# Reshaping a nanobody against a Rhizobium enzyme

The target is a putative metal-sulfur cluster biosynthetic enzyme from an unclassified Rhizobium.

Target sequence: MCGPSLTRDAVLDALREIEDPEVATSIVDLGLIYDISISEDGFVIVEMTTTTRFCPASGFLTEAVKIRLEALEQVSKAQVRLVYDPPWSPDMAQLFSF

Starting nanobody, numbered sequentially along the chain: QVQLVESGGGLVQAGGSLRLSCAASGFTDSIEEMYWYRQAPGKEREWVAAIGAKSGRTRYADSVKGRFTISRDNAKNTVYLQMNSLKPEDTAVYYCNVMKRYDTGLMKPYWGQGTQVTVSA

Here is the predicted structure of the unmutated complex.
């Protein structure tokens, strides 16, 4: 999909491929993505959280997000910021109800 | 045009009560998660209470359990914090936080500007 501009939806679609290793569920579907900002020059900042504050997999997740986004043609650079305000909660996990 | 309007803060004597409100506007679909946080001078922001959108389940920090009650009015997209038996250590700026789910899967937090609560001895 080669579009002239990068959208928040396109970023989320790319991130949906990444799964939390503890839950084996997409980080997007878990509600871990809090915000996405995209500059005109293709700089993307993702604010995300983890299911626990000191998750051992947090480094792998943030690196996976960065690598996945920087593989997109329209992305010049990606930055991932871990945030815990608010902390993730089971109420957010109710997104799995079909 | 998303707006969170906090109200109800003020000066109160120890042992007194205040009721904080946070009205959400600019998005009229369901708000998923609603929270209260506070930040005392010189301290980090701390969680105070939460209420789940669908479950209605309430949770409280140990420091306020039994004294504070969180509630919501779904028809008004408004969350309340009833604060009883206030102590000087409850002095802080209180922040409302709401979580909105987008159909794309984004779970975006929104924050109010805060309301000052001051409890005098």
């Amino acid at each position: 999909m080669c579009g002239p501009s990068l959208t928040r939806d396109a970023v989320l679609d790319a991130l949906r491929e990444i799964e939390d290793p503890e839950v084996a569920t997409s980080i997007v579907d878990l509600g871990l993505i809090y915000d996405i900002s995209i500059s005109e020059d293709g700089f993307v900042i993702v604010e995300m959280t983890t299911t626990t504050r000191f998750c051992p997999a947090s480094g792998f997740l943030t690196e996976a997000v960065k690598i996945r986004l920087e593989a997109l043609e329209q992305v010049s650079k990606a930055q991932v910021r871990l945030v815990y305000d608010p902390p993730w909660s089971p109420d957010m996990a109710q997104l799995f109800s079909f | 045009q998303v707006q969170l309007v906090e109200s109800g803060g003020g000066l109160v004597q120890a042992g007194g009560s205040l009721r904080l409100s946070c009205a959400a506007s600019g998005f009229t679909d369901s708000i998923e998660e609603m929270y209260w946080y506070r930040q005392a001078p010189g301290k980090e922001r701390e969680w105070v209470a939460a209420i789940g959108a669908k479950s209605g389940r309430t949770r409280y920090a140990d420091s306020v359990k039994g004294r504070f009650t969180i509630s919501r009015d779904n028809a008004k997209n408004t969350v309340y914090l009833q604060m009883n038996s206030l102590k000087p250590e409850d002095t802080a700026v209180y922040y409302c936080n709401v979580m909105k789910r987008y159909d794309t899967g984004l779970m975006k937090p929104y924050w109010g500007q805060g309301t000052q609560v001051t409890v005098s001895a």

All structures and binding effects described here come from computation, not experiment.

## 1. Positions 104, 105 and 109

The first variant makes three swaps in the nanobody's CDR3 loop: threonine 104 to serine, glycine 105 to alanine and proline 109 to alanine. On the target, Thr104 rests against Asp9 and Leu12 and shares a backbone hydrogen bond with Arg16. Gly105 grazes Val28, and Pro109 lies against Tyr34 and Pro86.

The variant scores below the starting design, which remains the running best. No reliable bound structure emerges. Trimming two contacting side chains may cost packing, but the three effects cannot be separated.

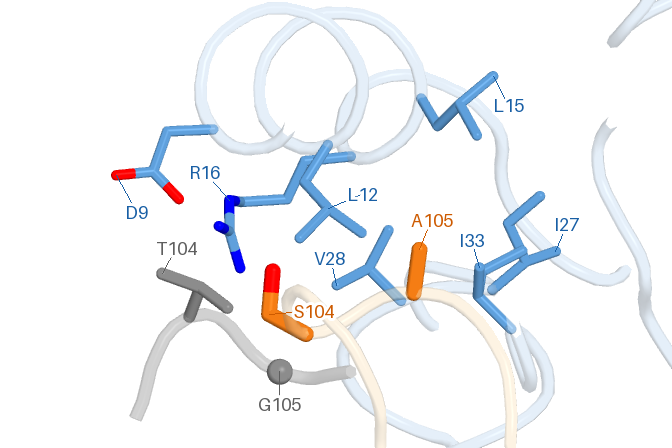
Threonine 104 to serine and glycine 105 to alanine, overlaid on the earlier design's pose, with old side chains gray, new ones orange and target residues, including Asp9, Leu12, Arg16 and Val28, blue. Each close-up shows one of several predicted models, with close polar atoms joined by dashes; the text follows the consensus of the predictions, so the two can differ.

## 2. Positions 33, 55 and 107

This variant changes glutamate 33 to methionine in CDR1, serine 55 to arginine in CDR2 and methionine 107 to tyrosine in CDR3. Glu33 sits against the target's Asp91, which Ser55 only brushes. Met107 touches the target's Gly31 and Met92 and forms a backbone-to-backbone hydrogen bond with Ile33.

The combination underperforms in silico and is dropped. Its placement on the target is uncertain, so no contact explains the result and no single swap can be blamed.

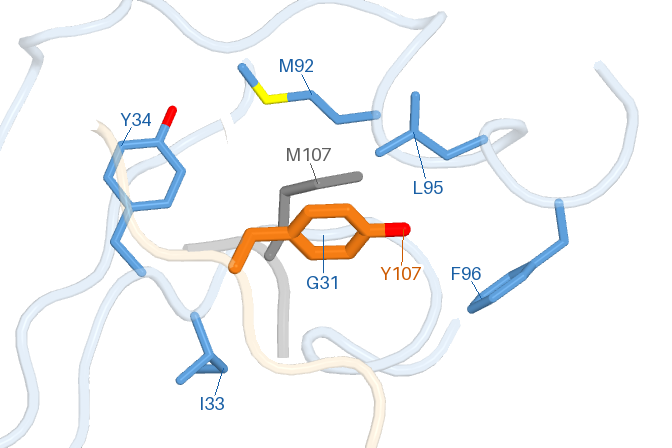
Methionine 107 to tyrosine, with the target's Gly31, Ile33, Tyr34 and Met92.

## 3. Position 104

Here the only swap is threonine 104 to asparagine, at the residue that meets the target's helical Asp9, Leu12 and Arg16.

Predicted binding is stronger, and this variant becomes the running best. Asn104 keeps the Leu12 contact and the backbone bond with Arg16, and now hydrogen-bonds to Asp9. Its amide reaches farther than threonine's hydroxyl and is a good donor to a carboxylate. That probably outweighs a lost contact between the nanobody's Asn97 and the target's Pro86.

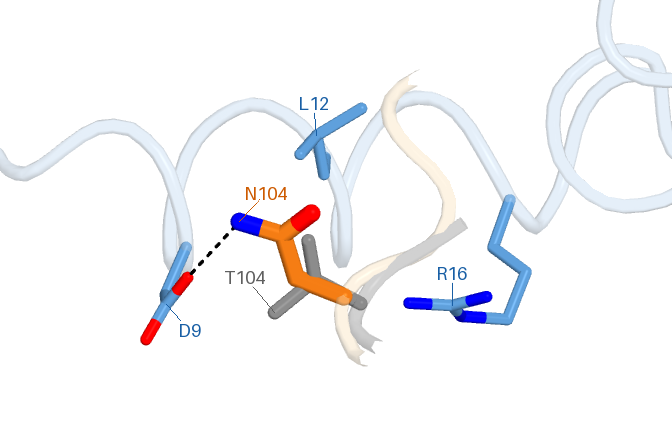
Threonine 104 to asparagine, with the target's Asp9, Leu12 and Arg16.

## 4. Position 107

Next comes methionine 107 to lysine. The methionine lies against the target's Gly31 and Met92, with its backbone bonded to Ile33.

The swap is predicted to destabilize the complex and is not kept. Lys107 makes the same contacts, so these alone do not explain the drop. Lysine resembles methionine in length and flexibility, but its charge may be costly in a largely nonpolar spot.

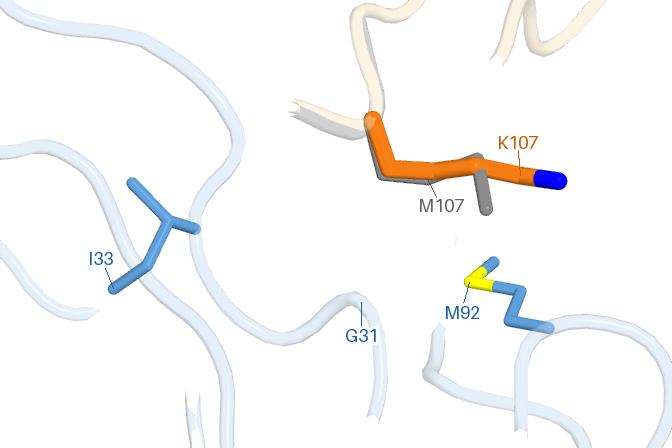
Methionine 107 to lysine, with the target's Gly31, Ile33 and Met92.

## 5. Position 59

In CDR2, the swap is arginine 59 to histidine. The arginine makes only glancing contact with the target's Ser89.

This variant scores below the running best and is set aside. His59 has no lasting contact with the target. So faint a lost contact explains little, though arginine's positive charge might help at a distance on this acidic target.

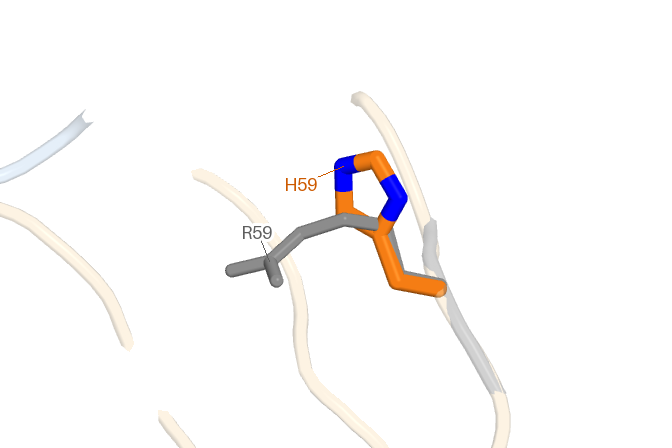
Arginine 59 to histidine, with the old nanobody overlaid on the new pose and no target residue near enough to draw.

## 6. Position 32

This variant reverses a CDR1 charge, changing glutamate 32 to arginine. Glu32 has no consistent partner on the target.

Predicted binding is essentially unchanged, so the running best keeps its glutamate. Arg32 hydrogen-bonds to the backbone of the target's Asp91. The nanobody's Tyr35 gains a bond to the backbone of Pro87, while its Tyr37 leaves Pro87 and bonds to Asp85. New hydrogen bonds need not bring a net gain, perhaps because they replace bonds to water.

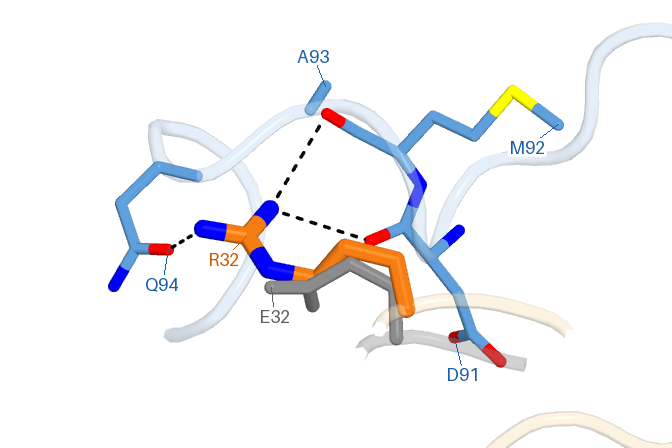
Glutamate 32 to arginine, with the target's Asp91, Met92, Ala93 and Gln94.

## 7. Position 101

In CDR3, the swap is arginine 101 to asparagine. Arg101 hydrogen-bonds to the backbone of the target's Met92 and leans against Gln94.

The variant underperforms in silico, and arginine stays. The modelled complex is too uncertain to show new contacts. Asparagine is much shorter and uncharged, so it may be unable to reach the same partners.

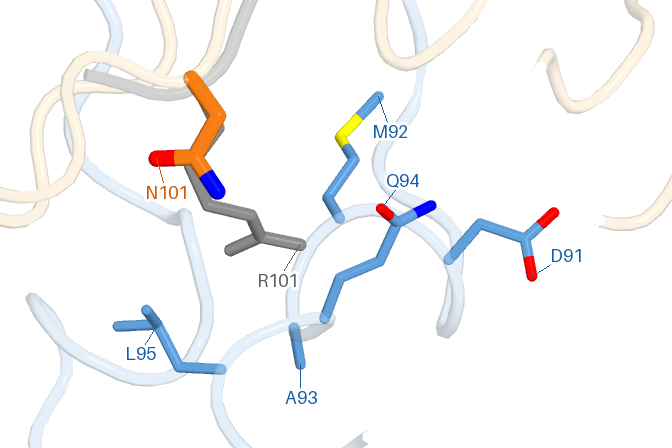
Arginine 101 to asparagine, with the target's Asp91 through Leu95.

## 8. Position 33

This variant changes glutamate 33 to valine in CDR1. Glu33 holds its negative charge close to that of the target's Asp91.

The swap is predicted to stabilize the complex greatly, giving a new running best. Val33 nestles against the target's Ser89, Asp91 and Met92. The likely benefit is twofold: charge repulsion disappears, and a compact nonpolar group fills the space beside Met92.

Other nanobody contacts shift too. Tyr35 bonds to the target's Pro87 backbone and Tyr37 to Asp85, while Pro109 leaves Pro86 and Trp111 leaves Asp85. Both tyrosine bonds appeared in variant 6 without a gain, so they are unlikely to be the main cause.

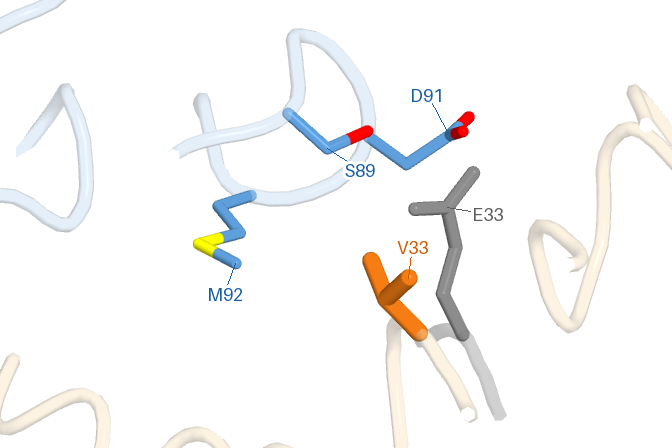
Glutamate 33 to valine, with the target's Ser89, Asp91 and Met92.

## 9. Position 107

The next swap is methionine 107 to valine, replacing the side chain that spans the target's Gly31 and Met92.

Predicted binding is much weaker, and methionine is retained. Val107 keeps the Gly31 contact and the backbone bond with Ile33 but no longer reaches Met92. Together with the lysine result, this suggests that the position needs both length and a nonpolar character.

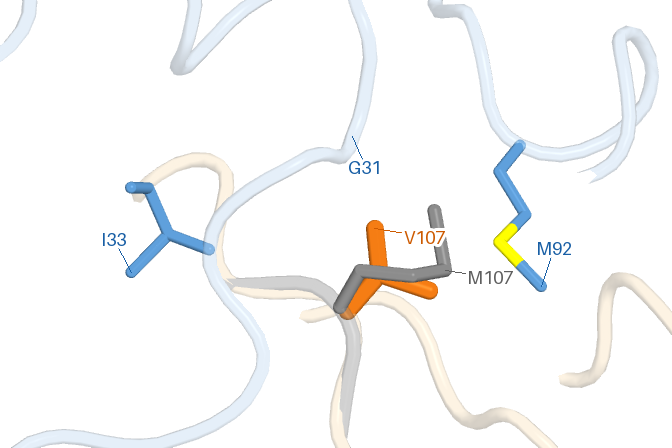
Methionine 107 to valine, with the target's Gly31, Ile33 and Met92.

## 10. Positions 30, 32 and 54

Three swaps arrive together: serine 30 to glycine and glutamate 32 to arginine in CDR1, and lysine 54 to arginine in CDR2. Ser30 and Lys54 have no persistent target contacts, and Glu32 now just skims the target's Asp91.

The variant outperforms the running best in silico, and all three swaps carry forward. Arg32 lies along the target's Asp91 and Met92 and hydrogen-bonds to their backbones and that of Ala93. Arg54 brushes Asp91 and Leu95, while Gly30 stays clear. The nanobody's Arg101 gains bonds to the target's Val28 and Asp29 backbones, although its Arg57 loses a salt bridge with Asp91.

Replacing another acid near Asp91 could help. However, that swap alone made no clear difference in variant 6, before Val33 was present, so the credit belongs to the set.

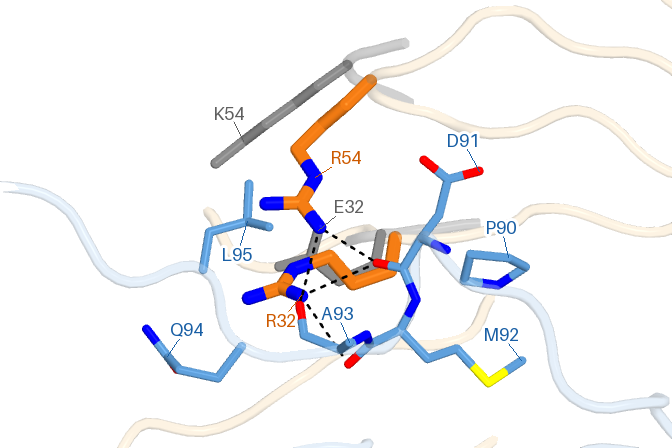
Glutamate 32 to arginine and lysine 54 to arginine, with the target's Pro90 through Leu95.

## 11. Positions 104, 105 and 107

This CDR3 variant changes asparagine 104 to aspartate, glycine 105 to isoleucine and methionine 107 to phenylalanine. On the target, Asn104 bonds to Asp9, Gly105 grazes Val28, and Met107 now touches Tyr34 as well as Gly31 and Met92.

It scores far below the running best and is discarded. No dependable binding arrangement is found. Aspartate could repel the target's Asp9, and either bulkier residue could crowd the loop, but none is tested separately here.

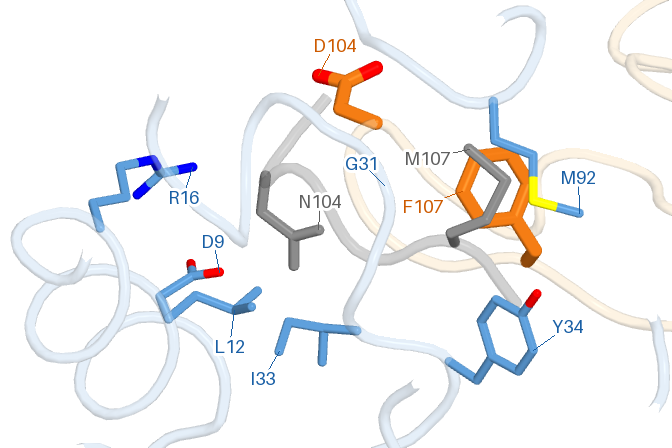
Methionine 107 to phenylalanine and asparagine 104 to aspartate, with the target's Asp9, Leu12, Arg16, Gly31, Tyr34 and Met92.

## 12. Position 106

Here the swap is leucine 106 to valine in CDR3. Leu106 rests against the target's Ile33 and Asp35.

The change is predicted to destabilize the complex severely, so leucine stays. Val106 touches the target's Leu12 instead. The nanobody's Lys108 also loses its salt bridge with Asp35, and its Pro109 loses contact with Tyr34. A shorter side chain that branches close to the backbone seems to unsettle this whole stretch of the loop.

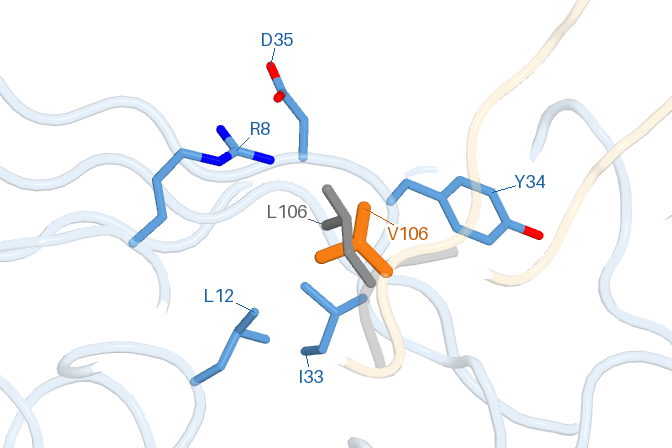
Leucine 106 to valine, with the target's Leu12, Ile33, Tyr34 and Asp35.

## 13. Position 105

This variant changes glycine 105 to arginine in CDR3. The glycine makes only the lightest contact with the target's Val28.

Predicted binding is far weaker, and the swap is rejected. The nanobody cannot be placed on the target with confidence. There may be little room for a side chain, or the loop may need a backbone bend that glycine adopts most easily. Either would fit the alanine and isoleucine variants, although those carried other swaps.

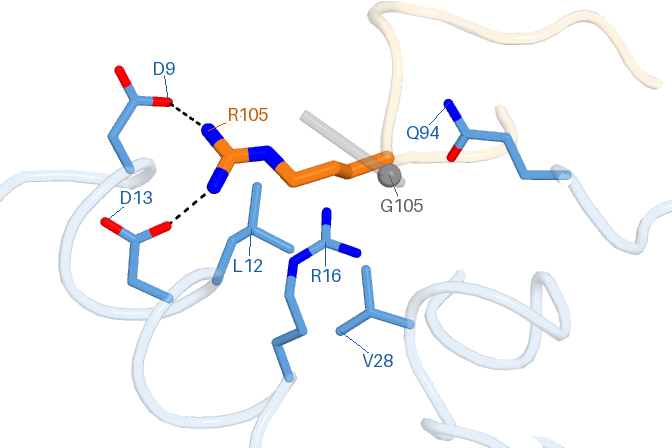
Glycine 105 to arginine, with the target's Asp9, Leu12, Asp13, Arg16 and Val28.

## 14. Position 35

In CDR1, the swap is tyrosine 35 to arginine. Tyr35 lies against the target's Pro86 and Pro87 and hydrogen-bonds to the Pro87 backbone.

The variant underperforms by a wide margin in silico and is not adopted. Arg35 keeps the backbone bond and adds one to the target's Ser89, but loses the packing against both prolines. The nanobody's Arg32 also loosens its hold on Asp91 and Met92. Aromatic rings fit well against proline rings, and an extra hydrogen bond is apparently a poor substitute.

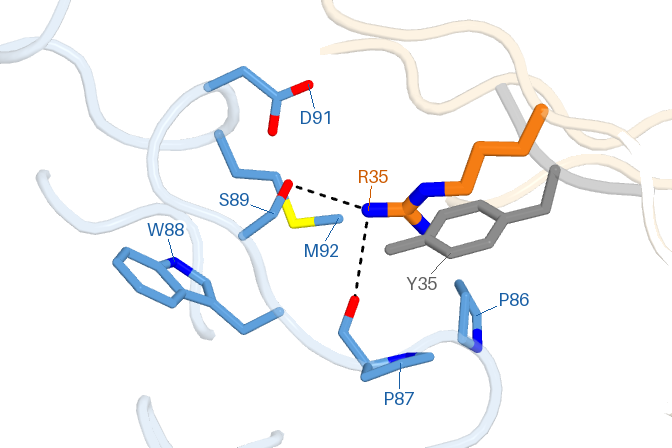
Tyrosine 35 to arginine, with the target's Pro86, Pro87, Ser89, Asp91 and Met92.

## 15. Position 32

The next swap is arginine 32 to lysine. Arg32 bonds to the target's backbone from Asp91 to Ala93 and touches Asp91 and Met92.

The two designs score about level, so the running best keeps arginine. Lys32 retains only the Met92 contact. Arginine's backbone bonds therefore seem dispensable, at least when the positive charge remains.

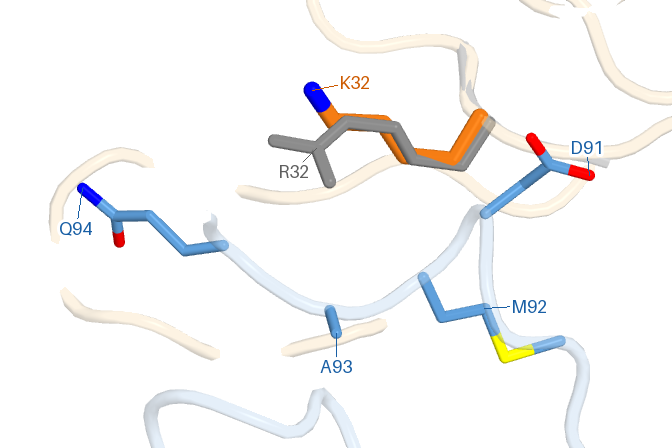
Arginine 32 to lysine, with the target's Asp91, Met92, Ala93 and Gln94.

## 16. Position 54

In CDR2, this variant changes arginine 54 to asparagine. Arg54 only skims the target's Asp91 and Leu95.

Predicted binding hardly moves, and the running best stands. Asn54 makes no sustained target contact. The position appears peripheral, which argues against Arg54 being the main source of the gain in variant 10.

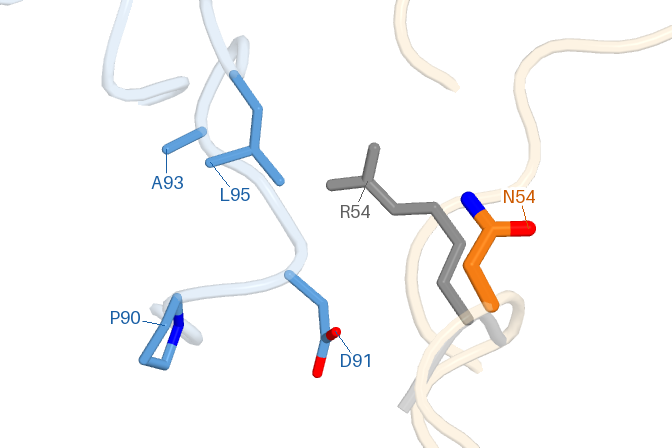
Arginine 54 to asparagine, with the target's Pro90, Asp91, Ala93 and Leu95.

## 17. Position 104

Here the swap is asparagine 104 to proline. Asn104 bonds to the target's Asp9, touches Leu12 and shares a backbone bond with Arg16.

This variant scores far below the running best, so asparagine remains. Pro104 loses those hydrogen bonds and merely grazes the target's Leu12, Arg16 and Val28. As in variant 12, the nanobody's Lys108 and Pro109 let go of Asp35 and Tyr34. Proline has no hydrogen bond donor and restricts the backbone, which probably distorts the loop.

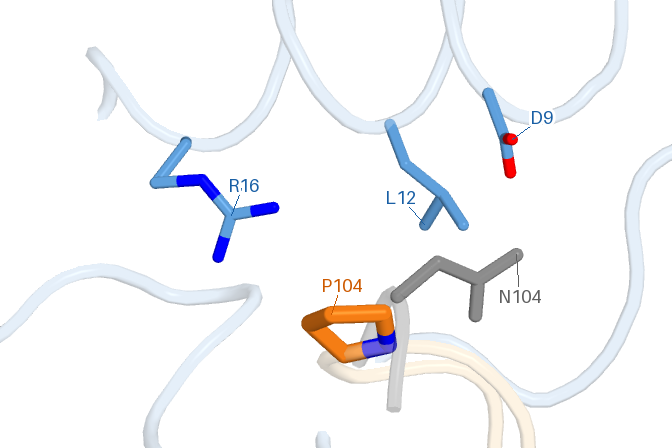
Asparagine 104 to proline, with the target's Asp9, Leu12 and Arg16.

## What this target wants from a binder

The best design overall is variant 10, whose predicted binding is far stronger than that of the starting nanobody. It carries serine 30 to glycine, glutamate 32 to arginine, glutamate 33 to valine, lysine 54 to arginine and threonine 104 to asparagine, and its interface is modelled with confidence.

Final sequence: QVQLVESGGGLVQAGGSLRLSCAASGFTDGIRVMYWYRQAPGKEREWVAAIGARSGRTRYADSVKGRFTISRDNAKNTVYLQMNSLKPEDTAVYYCNVMKRYDNGLMKPYWGQGTQVTVSA

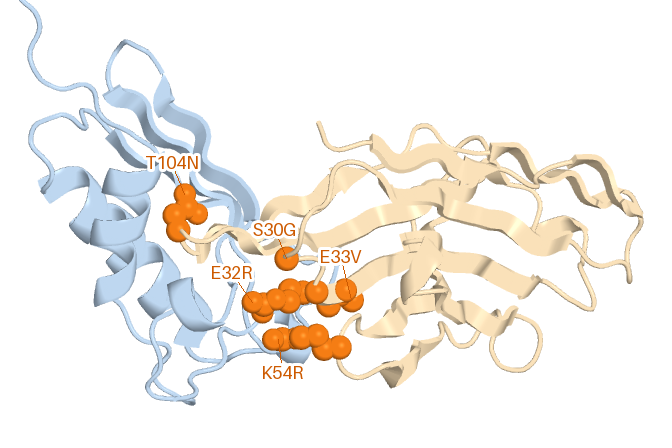
The whole final complex, with the target pale blue, the nanobody pale orange and side chains that differ from the start as orange spheres.

In CDR1, the predictions favor a compact nonpolar residue at 33, beside the target's Asp91 and Met92, and an aromatic ring at 35 against Pro86 and Pro87. Position 32 accepts arginine or lysine about equally, and position 54 in CDR2 tolerates asparagine. Arginine is preferred to histidine at 59, for unclear reasons.

In CDR3, they favor a long, positively charged side chain at 101, a neutral hydrogen bond donor at 104 facing the target's Asp9, and glycine at 105. Leucine suits 106, against the target's Ile33 and Asp35, while 107 prefers a long, uncharged chain that reaches Met92. The nanobody's Tyr37, Met99, Lys108 and Pro109 also support the modelled interface, meeting the target's Tyr34, Asp35, Asp85 and Pro86 among them, though none is swapped on its own.

The predictions disfavor an acid at 33, proline at 104, bulk at 105, shorter side chains at 101, 106 or 107, and a charge at 107. They also caution against trading the ring at 35 for extra hydrogen bonds.